Editing a minibinder against a DUF416 protein

The target is a DUF416 domain-containing protein from Bacterioplanes sanyensis.

Target sequence: MTDRYTIAAQAFSIAWLCQPHLHMLAEHRQLDIQPYTKLLNKTQSWLQGELKSGTNLQRFFEAFADWREQLTFEDTLADSIADLSNAALFCATEACLAEANEEEWQLLCQFLQQLQHTEGLDGSGLEQYWQELTQELLATLPEQVQRPLPKDFFLTLRQQPITPFGVDLQD

Starting binder: MRLRQWLLFVNPDASITRDRREIGGRTYELDAYTDKVDNDDGTTTITYDVYLYEVDADGNRTEAYPPFTVVWRRR

Co-folded model of the target and the binder:
Amino acid sequence: MTDRYTIAAQAFSIAWLCQPHLHMLAEHRQLDIQPYTKLLNKTQSWLQGELKSGTNLQRFFEAFADWREQLTFEDTLADSIADLSNAALFCATEACLAEANEEEWQLLCQFLQQLQHTEGLDGSGLEQYWQELTQELLATLPEQVQRPLPKDFFLTLRQQPITPFGVDLQD
Amino acid sequence: MRLRQWLLFVNPDASITRDRREIGGRTYELDAYTDKVDNDDGTTTITYDVYLYEVDADGNRTEAYPPFTVVWRRR
Repeated sequence: MTDRYTIAAQAFSIAWLCQPHLHMLAEHRQLDIQPYTKLLNKTQSWLQGELKSGTNLQRFFEAFADWREQLTFEDTLADSIADLSNAALFCATEACLAEANEEEWQLLCQFLQQLQHTEGLDGSGLEQYWQELTQELLATLPEQVQRPLPKDFFLTLRQQPITPFGVDLQD
Repeated sequence: MRLRQWLLFVNPDASITRDRREIGGRTYELDAYTDKVDNDDGTTTITYDVYLYEVDADGNRTEAYPPFTVVWRRR
């Protein structure tokens, strides 16, 4: 049985690190991604203990969910990564507001793993990098995870130079 | 922006893609050759062979990034 906030933290890390892929897609398609970026920031504030209002978070979650339902993805790699990132943000925020959906979390993990098996995407090493980062992130968390998440969790995320798919975060 | 990342937007349903962008006042072209194979487990293997060129004022192309291959197994 996986802790609700352990799922929230891990799914949030995927959504946070993949944000550059949403920006790339937005630029390429002239797509408004404000519902994604606003929810991402509110979910971060919730996990940090700074946002106190579950009603406020719920409102941003509903706006994101409505926006996500209207999206039409093409079949490019960029679209698949954005789809993963949206699923990660949904999973993280749902775990923050209610009970974690372990089935959705397992499907998200499978989706991430499948995309990371893409050969030649960054040259090499993405799966190993992600495994090491995941272990480092989990090591920042206590056995029973509650909000606020430890500062070291967010510091670790902030220090990453690339997305899970090898795109530079510092651009 | 890294030129290699342009691959993320190649349409897998087109067997041949040629696309052009201007970046920092310089002109680049992408040629991508795409192959799709349906697998027995219901996934599709997509292989991209990607060539990236800089284009001068006379229309001549020179290599802008070494050619590379990406293999994506799509669910």

However plausible they look, all the structures and binding effects here are computed predictions, not measurements.

1. Problem: The binder's Val10, in a loop, only grazes target Thr76. What does Val10Leu do? Solution: Predicted affinity falls sharply, and the starting design stays. Leucine grazes Thr76 too. Elsewhere, binder Arg4 trades its hydrogen bonds to the backbone of target Gly120 and Leu121 for contact with Gly166, and binder Gln5 leaves target Val167. The first helix may have shifted, though nothing at position 10 shows why.

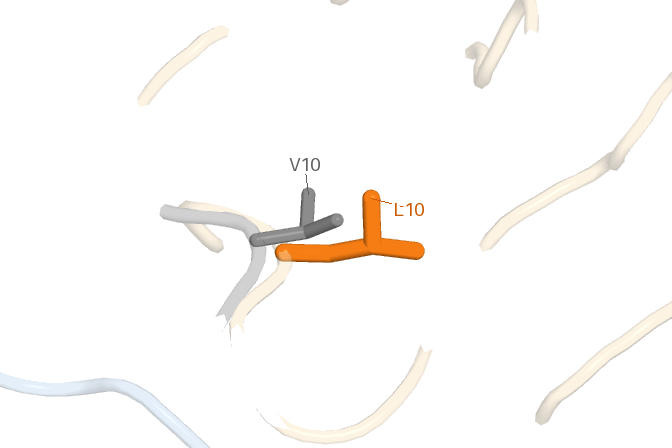
Val10Leu, with the old side chain gray and the new one orange; target residues, blue in these close-ups, are too distant to appear. Throughout, dashed lines are the polar contacts of just the one model drawn; only those that persist from model to model count as bonds in the text.

2. Problem: Trp72, on the binder's fifth strand, lies against target Asp75, Thr76 and Leu77. How does Trp72Met fare? Solution: It ranks far lower and is set aside. No reliable bound structure emerges. A thin, flexible chain probably cannot cover this stretch of target as the broad indole ring does.

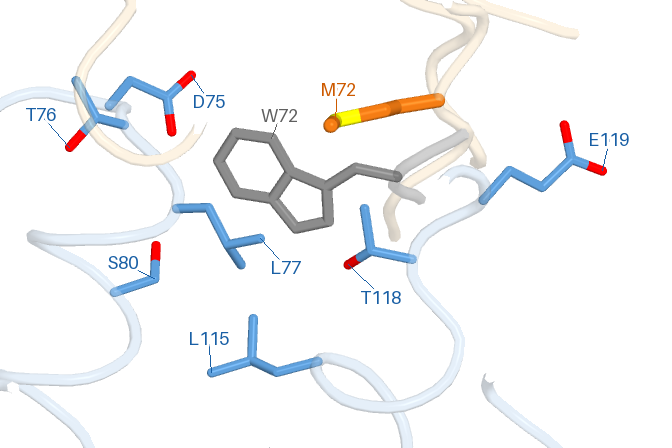
Trp72Met beside target Asp75, Thr76, Leu77 and their neighbors.

3. Problem: The binder's last residue, Arg75, brushes target Gln114. What follows from Arg75Ala? Solution: Predicted affinity is about level, so the starting design remains. Alanine also brushes Gln114, while binder Val71 stops packing against target Glu119. The long, charged side chain seems to contribute little here.

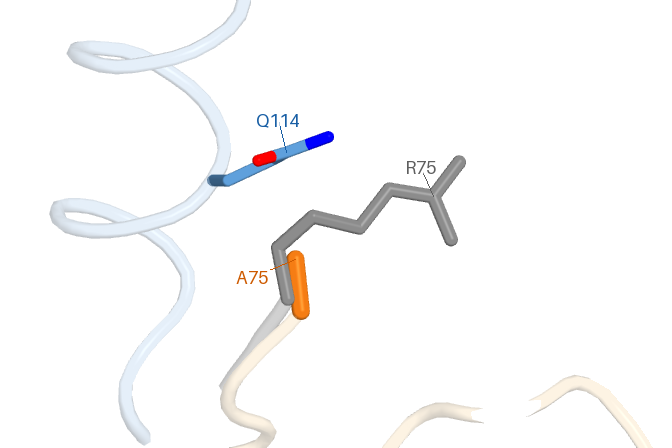
Arg75Ala near target Gln114.

4. Problem: Leu7, in the binder's first helix, just reaches target Leu77 and Leu121. What comes of Leu7Phe? Solution: Predicted affinity rises, making this the best design so far, and Phe7 is carried forward. The ring rests against Leu77. Its larger hydrophobic surface likely fills space that leucine leaves open.

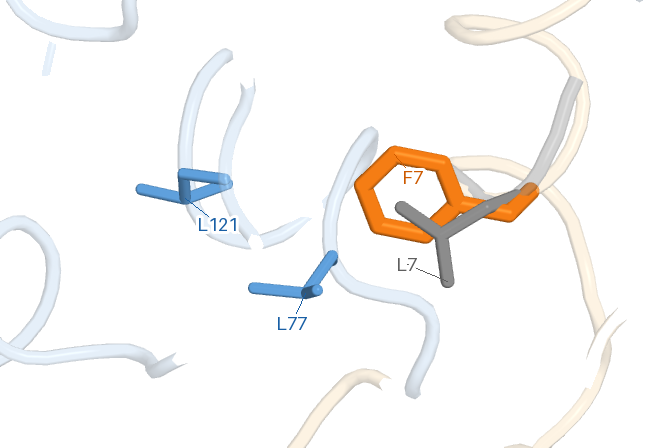
Leu7Phe with target Leu77 and Leu121.

5. Problem: Arg74, on the binder's fifth strand, hydrogen-bonds to the backbone of target Asp75. How does Arg74Lys compare? Solution: The design ranks far lower, and arginine stays. The complex cannot be modelled with confidence. Lysine keeps the positive charge, so the site may depend on arginine's longer reach and its flat group of hydrogen-bond donors.

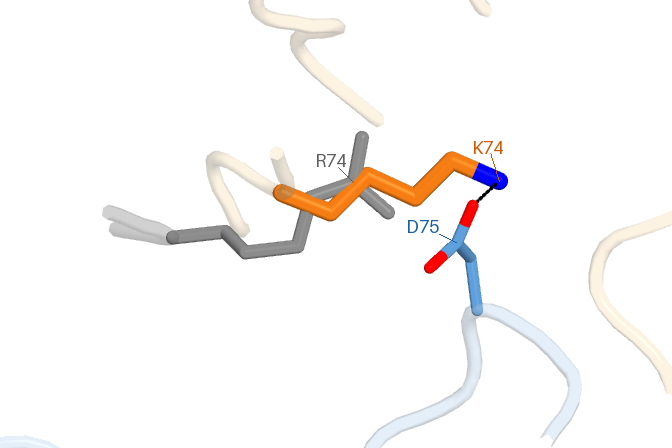
Arg74Lys beside target Asp75.

6. Problem: The binder's helical Leu8 packs against target Leu77 and Ala78, and its backbone hydrogen-bonds to their backbones and to target Thr76. What happens with Leu8Ile? Solution: Predicted affinity drops steeply, and the edit is discarded. Isoleucine keeps the Leu77 and Ala78 contacts but loses the Thr76 bond. Binder Phe7 gains target Leu121, while binder Arg21 loses a hydrogen bond to target His28. Branching next to the backbone may strain the helix where it meets the target.

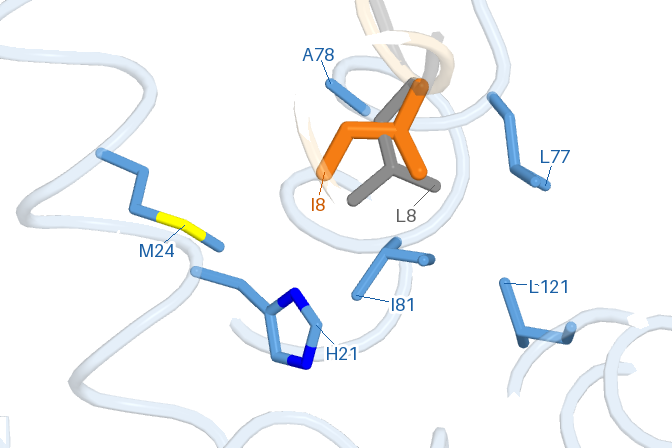
Leu8Ile among target Met24, Leu77, Ala78 and Ile81.

7. Problem: Binder Leu8 still holds target Thr76, Leu77 and Ala78. What about Leu8Val? Solution: This design ranks far below the best design so far, with no dependable placement on the target. Valine branches at the same carbon as isoleucine and is shorter, which supports the inference that leucine's shape matters. Leu8 stays.

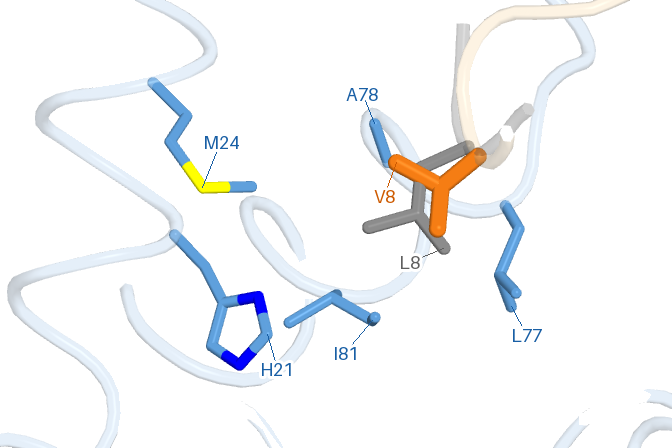
Leu8Val among target Met24, Leu77, Ala78 and Ile81.

8. Problem: In the binder's first helix, Phe7 contacts target Leu77, and Phe9 sits against target Met24, Leu25, His28 and Ala78. What does Phe7Glu + Phe9Tyr do? Solution: Predicted affinity falls a long way, and neither edit is kept. The binding arrangement is too uncertain to read. A charge beside Leu77 or a hydroxyl in a largely nonpolar patch could each be costly, but their effects cannot be separated.

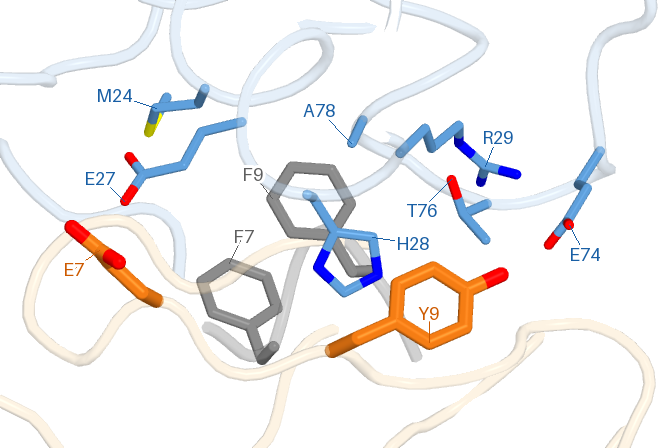
Phe7Glu + Phe9Tyr laid onto the earlier design's pose, with target residues including Met24, His28, Thr76 and Ala78.

9. Problem: Arg4, in the binder's first helix, hydrogen-bonds to the backbone of target Gly120 and lies against Asp122. Where does Arg4Ile rank? Solution: It ranks lower, so Arg4 remains. Isoleucine packs against target Leu121, as does binder Phe68, and binder Gln5 and Leu8 reach target Met24. The added packing apparently does not make up for losing a hydrogen-bond donor and a positive charge beside an acidic residue.

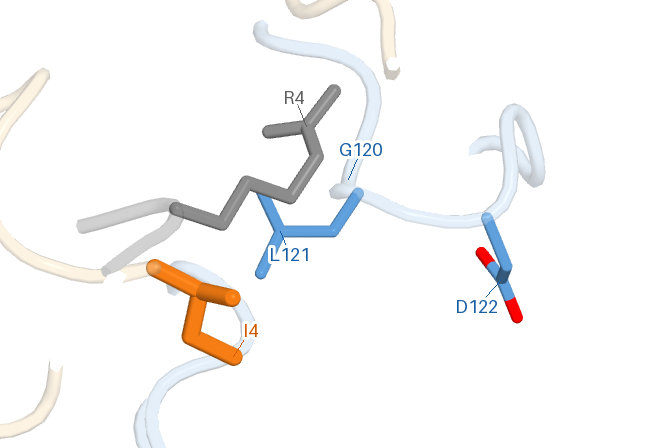
Arg4Ile with target Gly120, Leu121 and Asp122.

10. Problem: Binder Met1 has no lasting target contact, while Phe9 meets target Met24, Leu25, His28 and Ala78. How does Met1Leu + Phe9Trp fare? Solution: There is a large fall in predicted affinity, and both edits are dropped. Leu1 stays free, and Trp9 meets the same partners. However, hydrogen bonds vanish from binder Leu8, Arg21 and Arg74 to target Thr76, His28 and Asp75, respectively. The bigger ring may displace the binder, although Met1Leu cannot be cleared.

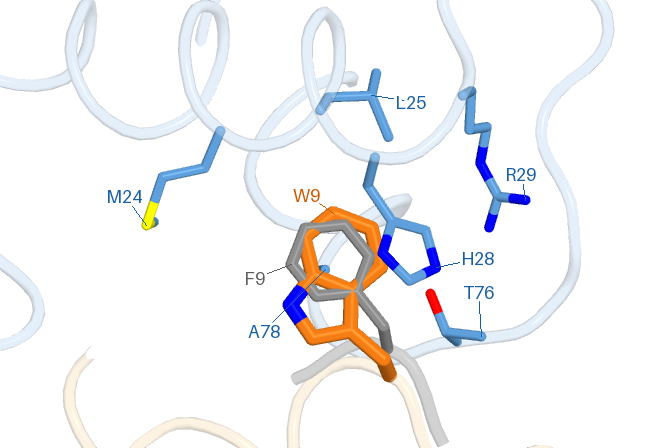
The Phe9Trp edit among target Met24, Leu25, His28 and Ala78.

11. Problem: The binder's loop residue Asn11 skims target Thr76, and its strand residue Val71 packs against target Glu119, with a hydrogen bond between their backbones. What follows from Asn11Lys + Val71Ile? Solution: The pair ranks higher and joins Phe7 in the best design so far. Lys11 lies against target Glu74 and forms a salt bridge with it, while Ile71 preserves valine's contacts. Binder Arg74 swaps its hydrogen bond to the backbone of target Asp75 for a salt bridge, and binder Pro12 leaves target Thr76. Charge pairing with this acidic loop plausibly helps, but neither edit is tested alone.

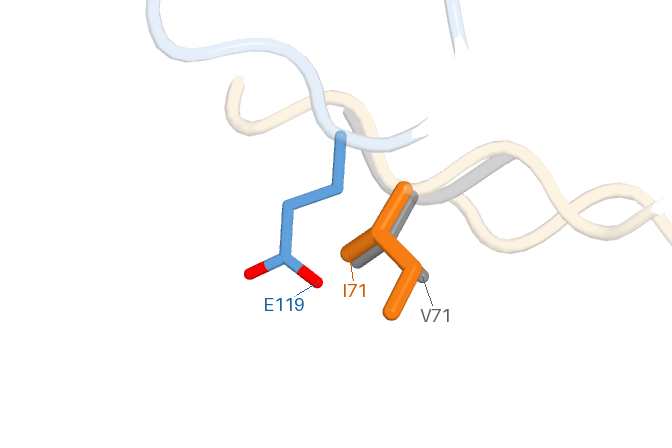
The Val71Ile edit beside target Glu119.

12. Problem: Binder Arg4 now hydrogen-bonds to the backbone of target Gly120 and Leu121. What is the effect of Arg4Leu? Solution: Predicted affinity falls heavily, so arginine is retained. Leucine finds no stable partner. Binder Gln5 and Arg75 gain target Met24 and Phe111, respectively, but binder Phe7 loses target Leu77 and binder Arg21 loses target His28. Like isoleucine, leucine cannot donate side-chain hydrogen bonds, which probably help hold the helix in position.

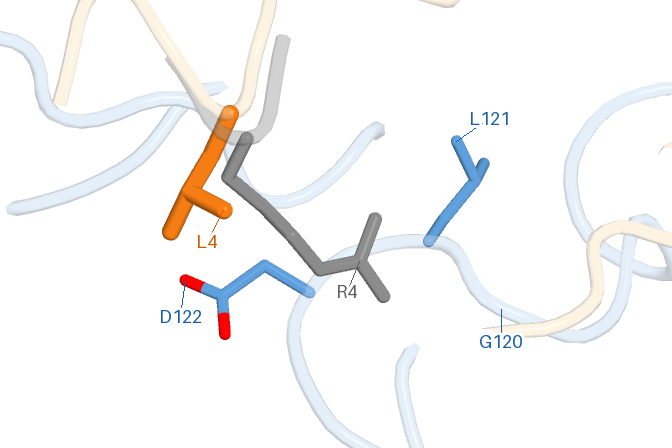
Arg4Leu with target Gly120, Leu121 and Asp122.

13. Problem: Binder Phe7 rests on target Leu77, and Phe9 on target Met24, Leu25, His28 and Ala78. How does Phe7Tyr + Phe9Asn compare? Solution: It ranks much lower, and both phenylalanines stay. Tyr7 still meets Leu77, but Asn9 keeps only His28. Binder Leu8 and Arg21 also lose their hydrogen bonds to target Thr76 and His28. Lost hydrophobic coverage at position 9 is a likely cause, though the tyrosine may contribute.

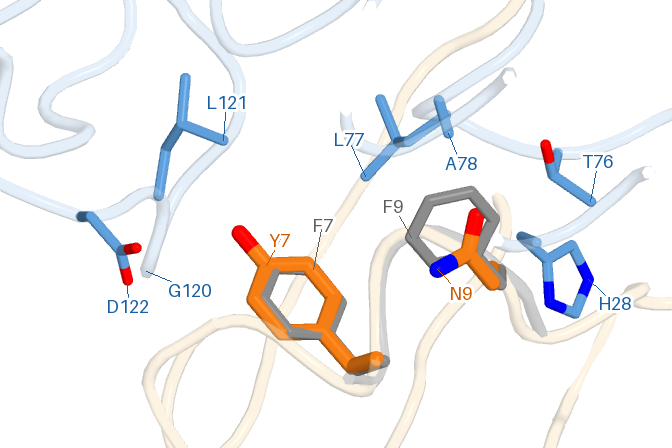
Phe7Tyr + Phe9Asn with target residues including His28, Leu77, Ala78 and Leu121.

14. Problem: Binder Val10 makes only glancing contact with target Thr76. What does Val10Ser bring? Solution: Predicted affinity is greatly reduced, no trustworthy complex appears, and the edit is dropped. So faint a contact does not explain this. A nonpolar side chain here may help shape the binder's own loop.

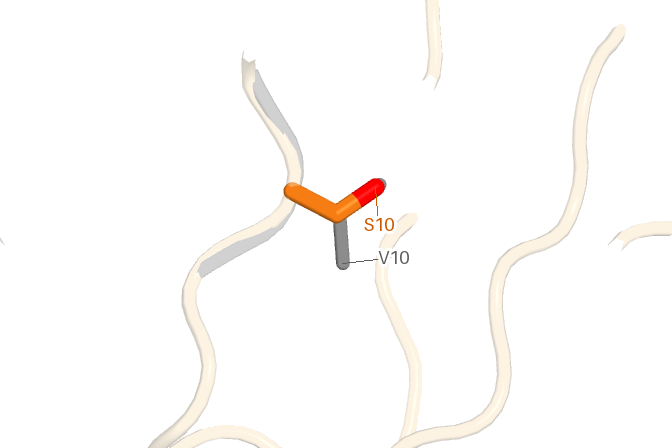
Val10Ser, with no target residue near enough to draw.

15. Problem: Binder Trp72 currently covers target Thr76 and Leu77. What happens with Trp72Arg? Solution: The design ranks far lower, and its position on the target is uncertain. Despite the acidic residues nearby, arginine serves no better than methionine, suggesting that the large aromatic face is what counts. Trp72 stays.

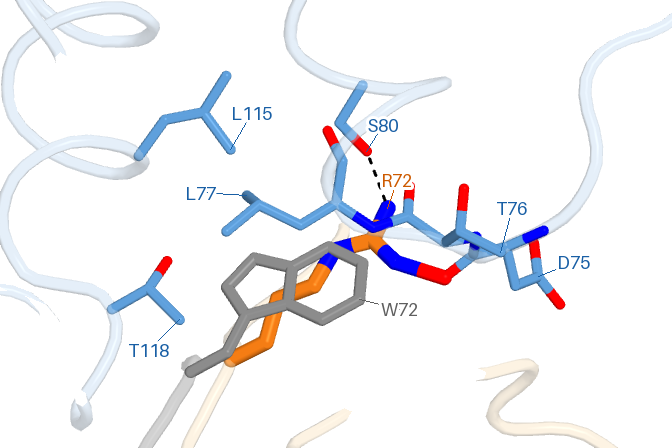
Trp72Arg beside target Asp75, Thr76, Leu77 and their neighbors.

16. Problem: Pro12, in the binder loop after the first helix, presses against target Asp75. What does Pro12Glu do? Solution: Predicted affinity falls, and proline is kept. Glutamate still packs there and adds a backbone-to-backbone hydrogen bond, but it brings a negative charge close to Asp75, which loses its salt bridge with binder Arg74. Repulsion, perhaps with a looser loop, seems to outweigh the new bond.

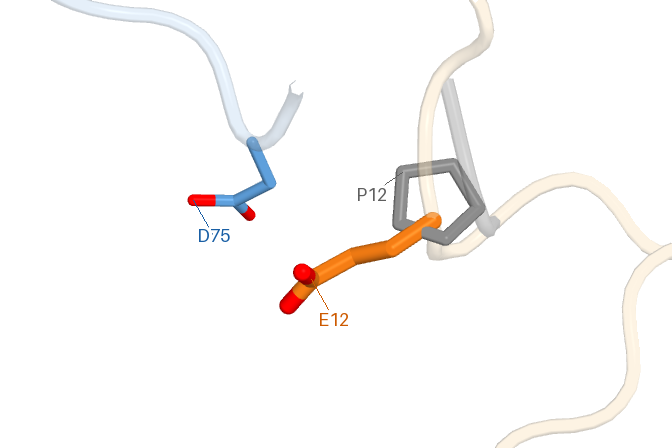
Pro12Glu beside target Asp75.

17. Problem: Binder Val10 still just grazes target Thr76. How does Val10Leu fare with Phe7, Lys11 and Ile71 present? Solution: Here predicted affinity rises, and Leu10 enters the best design so far. Leucine lightly touches target Asp75 and Thr76. Binder Phe7 gains target Leu121, while binder Leu8 loses its bond to Thr76 and its packing on target Leu77. These contacts do not clearly explain the reversal from design 1, but the edit's effect evidently depends on the surrounding sequence.

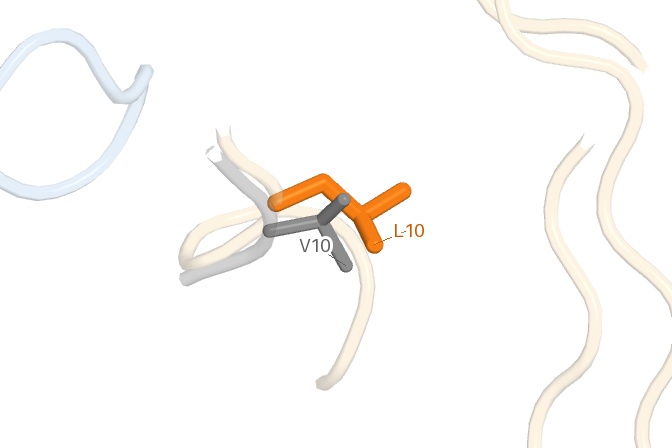
Val10Leu, with no target residue within drawing distance.

18. Problem: The binder's terminal Arg75 now hydrogen-bonds to target Gln114. What comes of Arg75Ile? Solution: The ranking hardly moves, and the edit is not adopted. Isoleucine packs against Gln114 in place of the hydrogen bond. Together with the alanine result, this suggests a tolerant position.

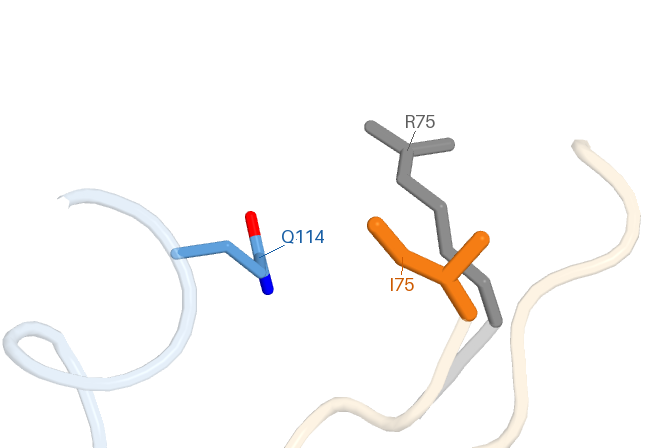
Arg75Ile beside target Gln114.

The best design overall is design 17, carrying Leu7Phe + Val10Leu + Asn11Lys + Val71Ile. It ranks far higher than the starting binder, and its interface is modelled with confidence.

Final binder: MRLRQWFLFLKPDASITRDRREIGGRTYELDAYTDKVDNDDGTTTITYDVYLYEVDADGNRTEAYPPFTVIWRRR

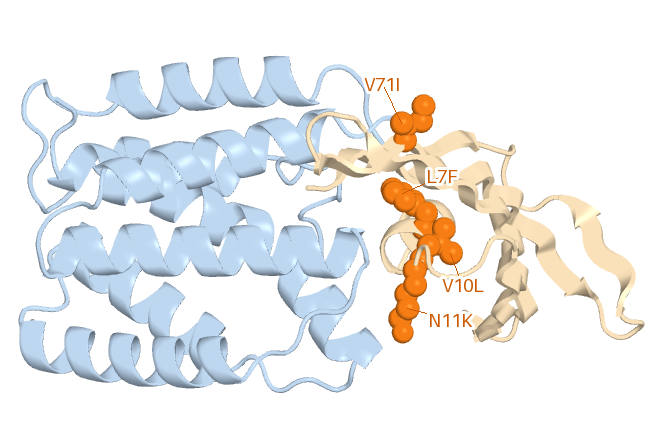
The whole final complex, with the target pale blue, the binder pale orange and the side chains that differ from the start as orange spheres.

What does this target want from a binder? The predictions favor a hydrophobic core of precise shape. Binder Phe7 covers target Leu77 and Leu121, Leu8 bonds through its backbone to target Leu77 and Ala78, Phe9 fills the patch at target Met24, Leu25, His28 and Ala78, and Trp72 spans target Asp75 to Leu77.

Around that core, they favor positive side chains facing the target's acidic loops: Arg4 by target Gly120 and Asp122, Arg74 on target Asp75 and, probably, Lys11 on target Glu74. Binder position 71 makes a backbone hydrogen bond to target Glu119 with either valine or isoleucine. Position 10 prefers a nonpolar residue, with the choice depending on the rest of the binder, while position 75 is permissive.

The predictions argue against isoleucine or valine at binder position 8, aliphatic side chains at 4, lysine at 74, loss of the ring at 72 and a negative charge at 12. Replacing Phe9 also looks risky, although it is only ever changed alongside another edit.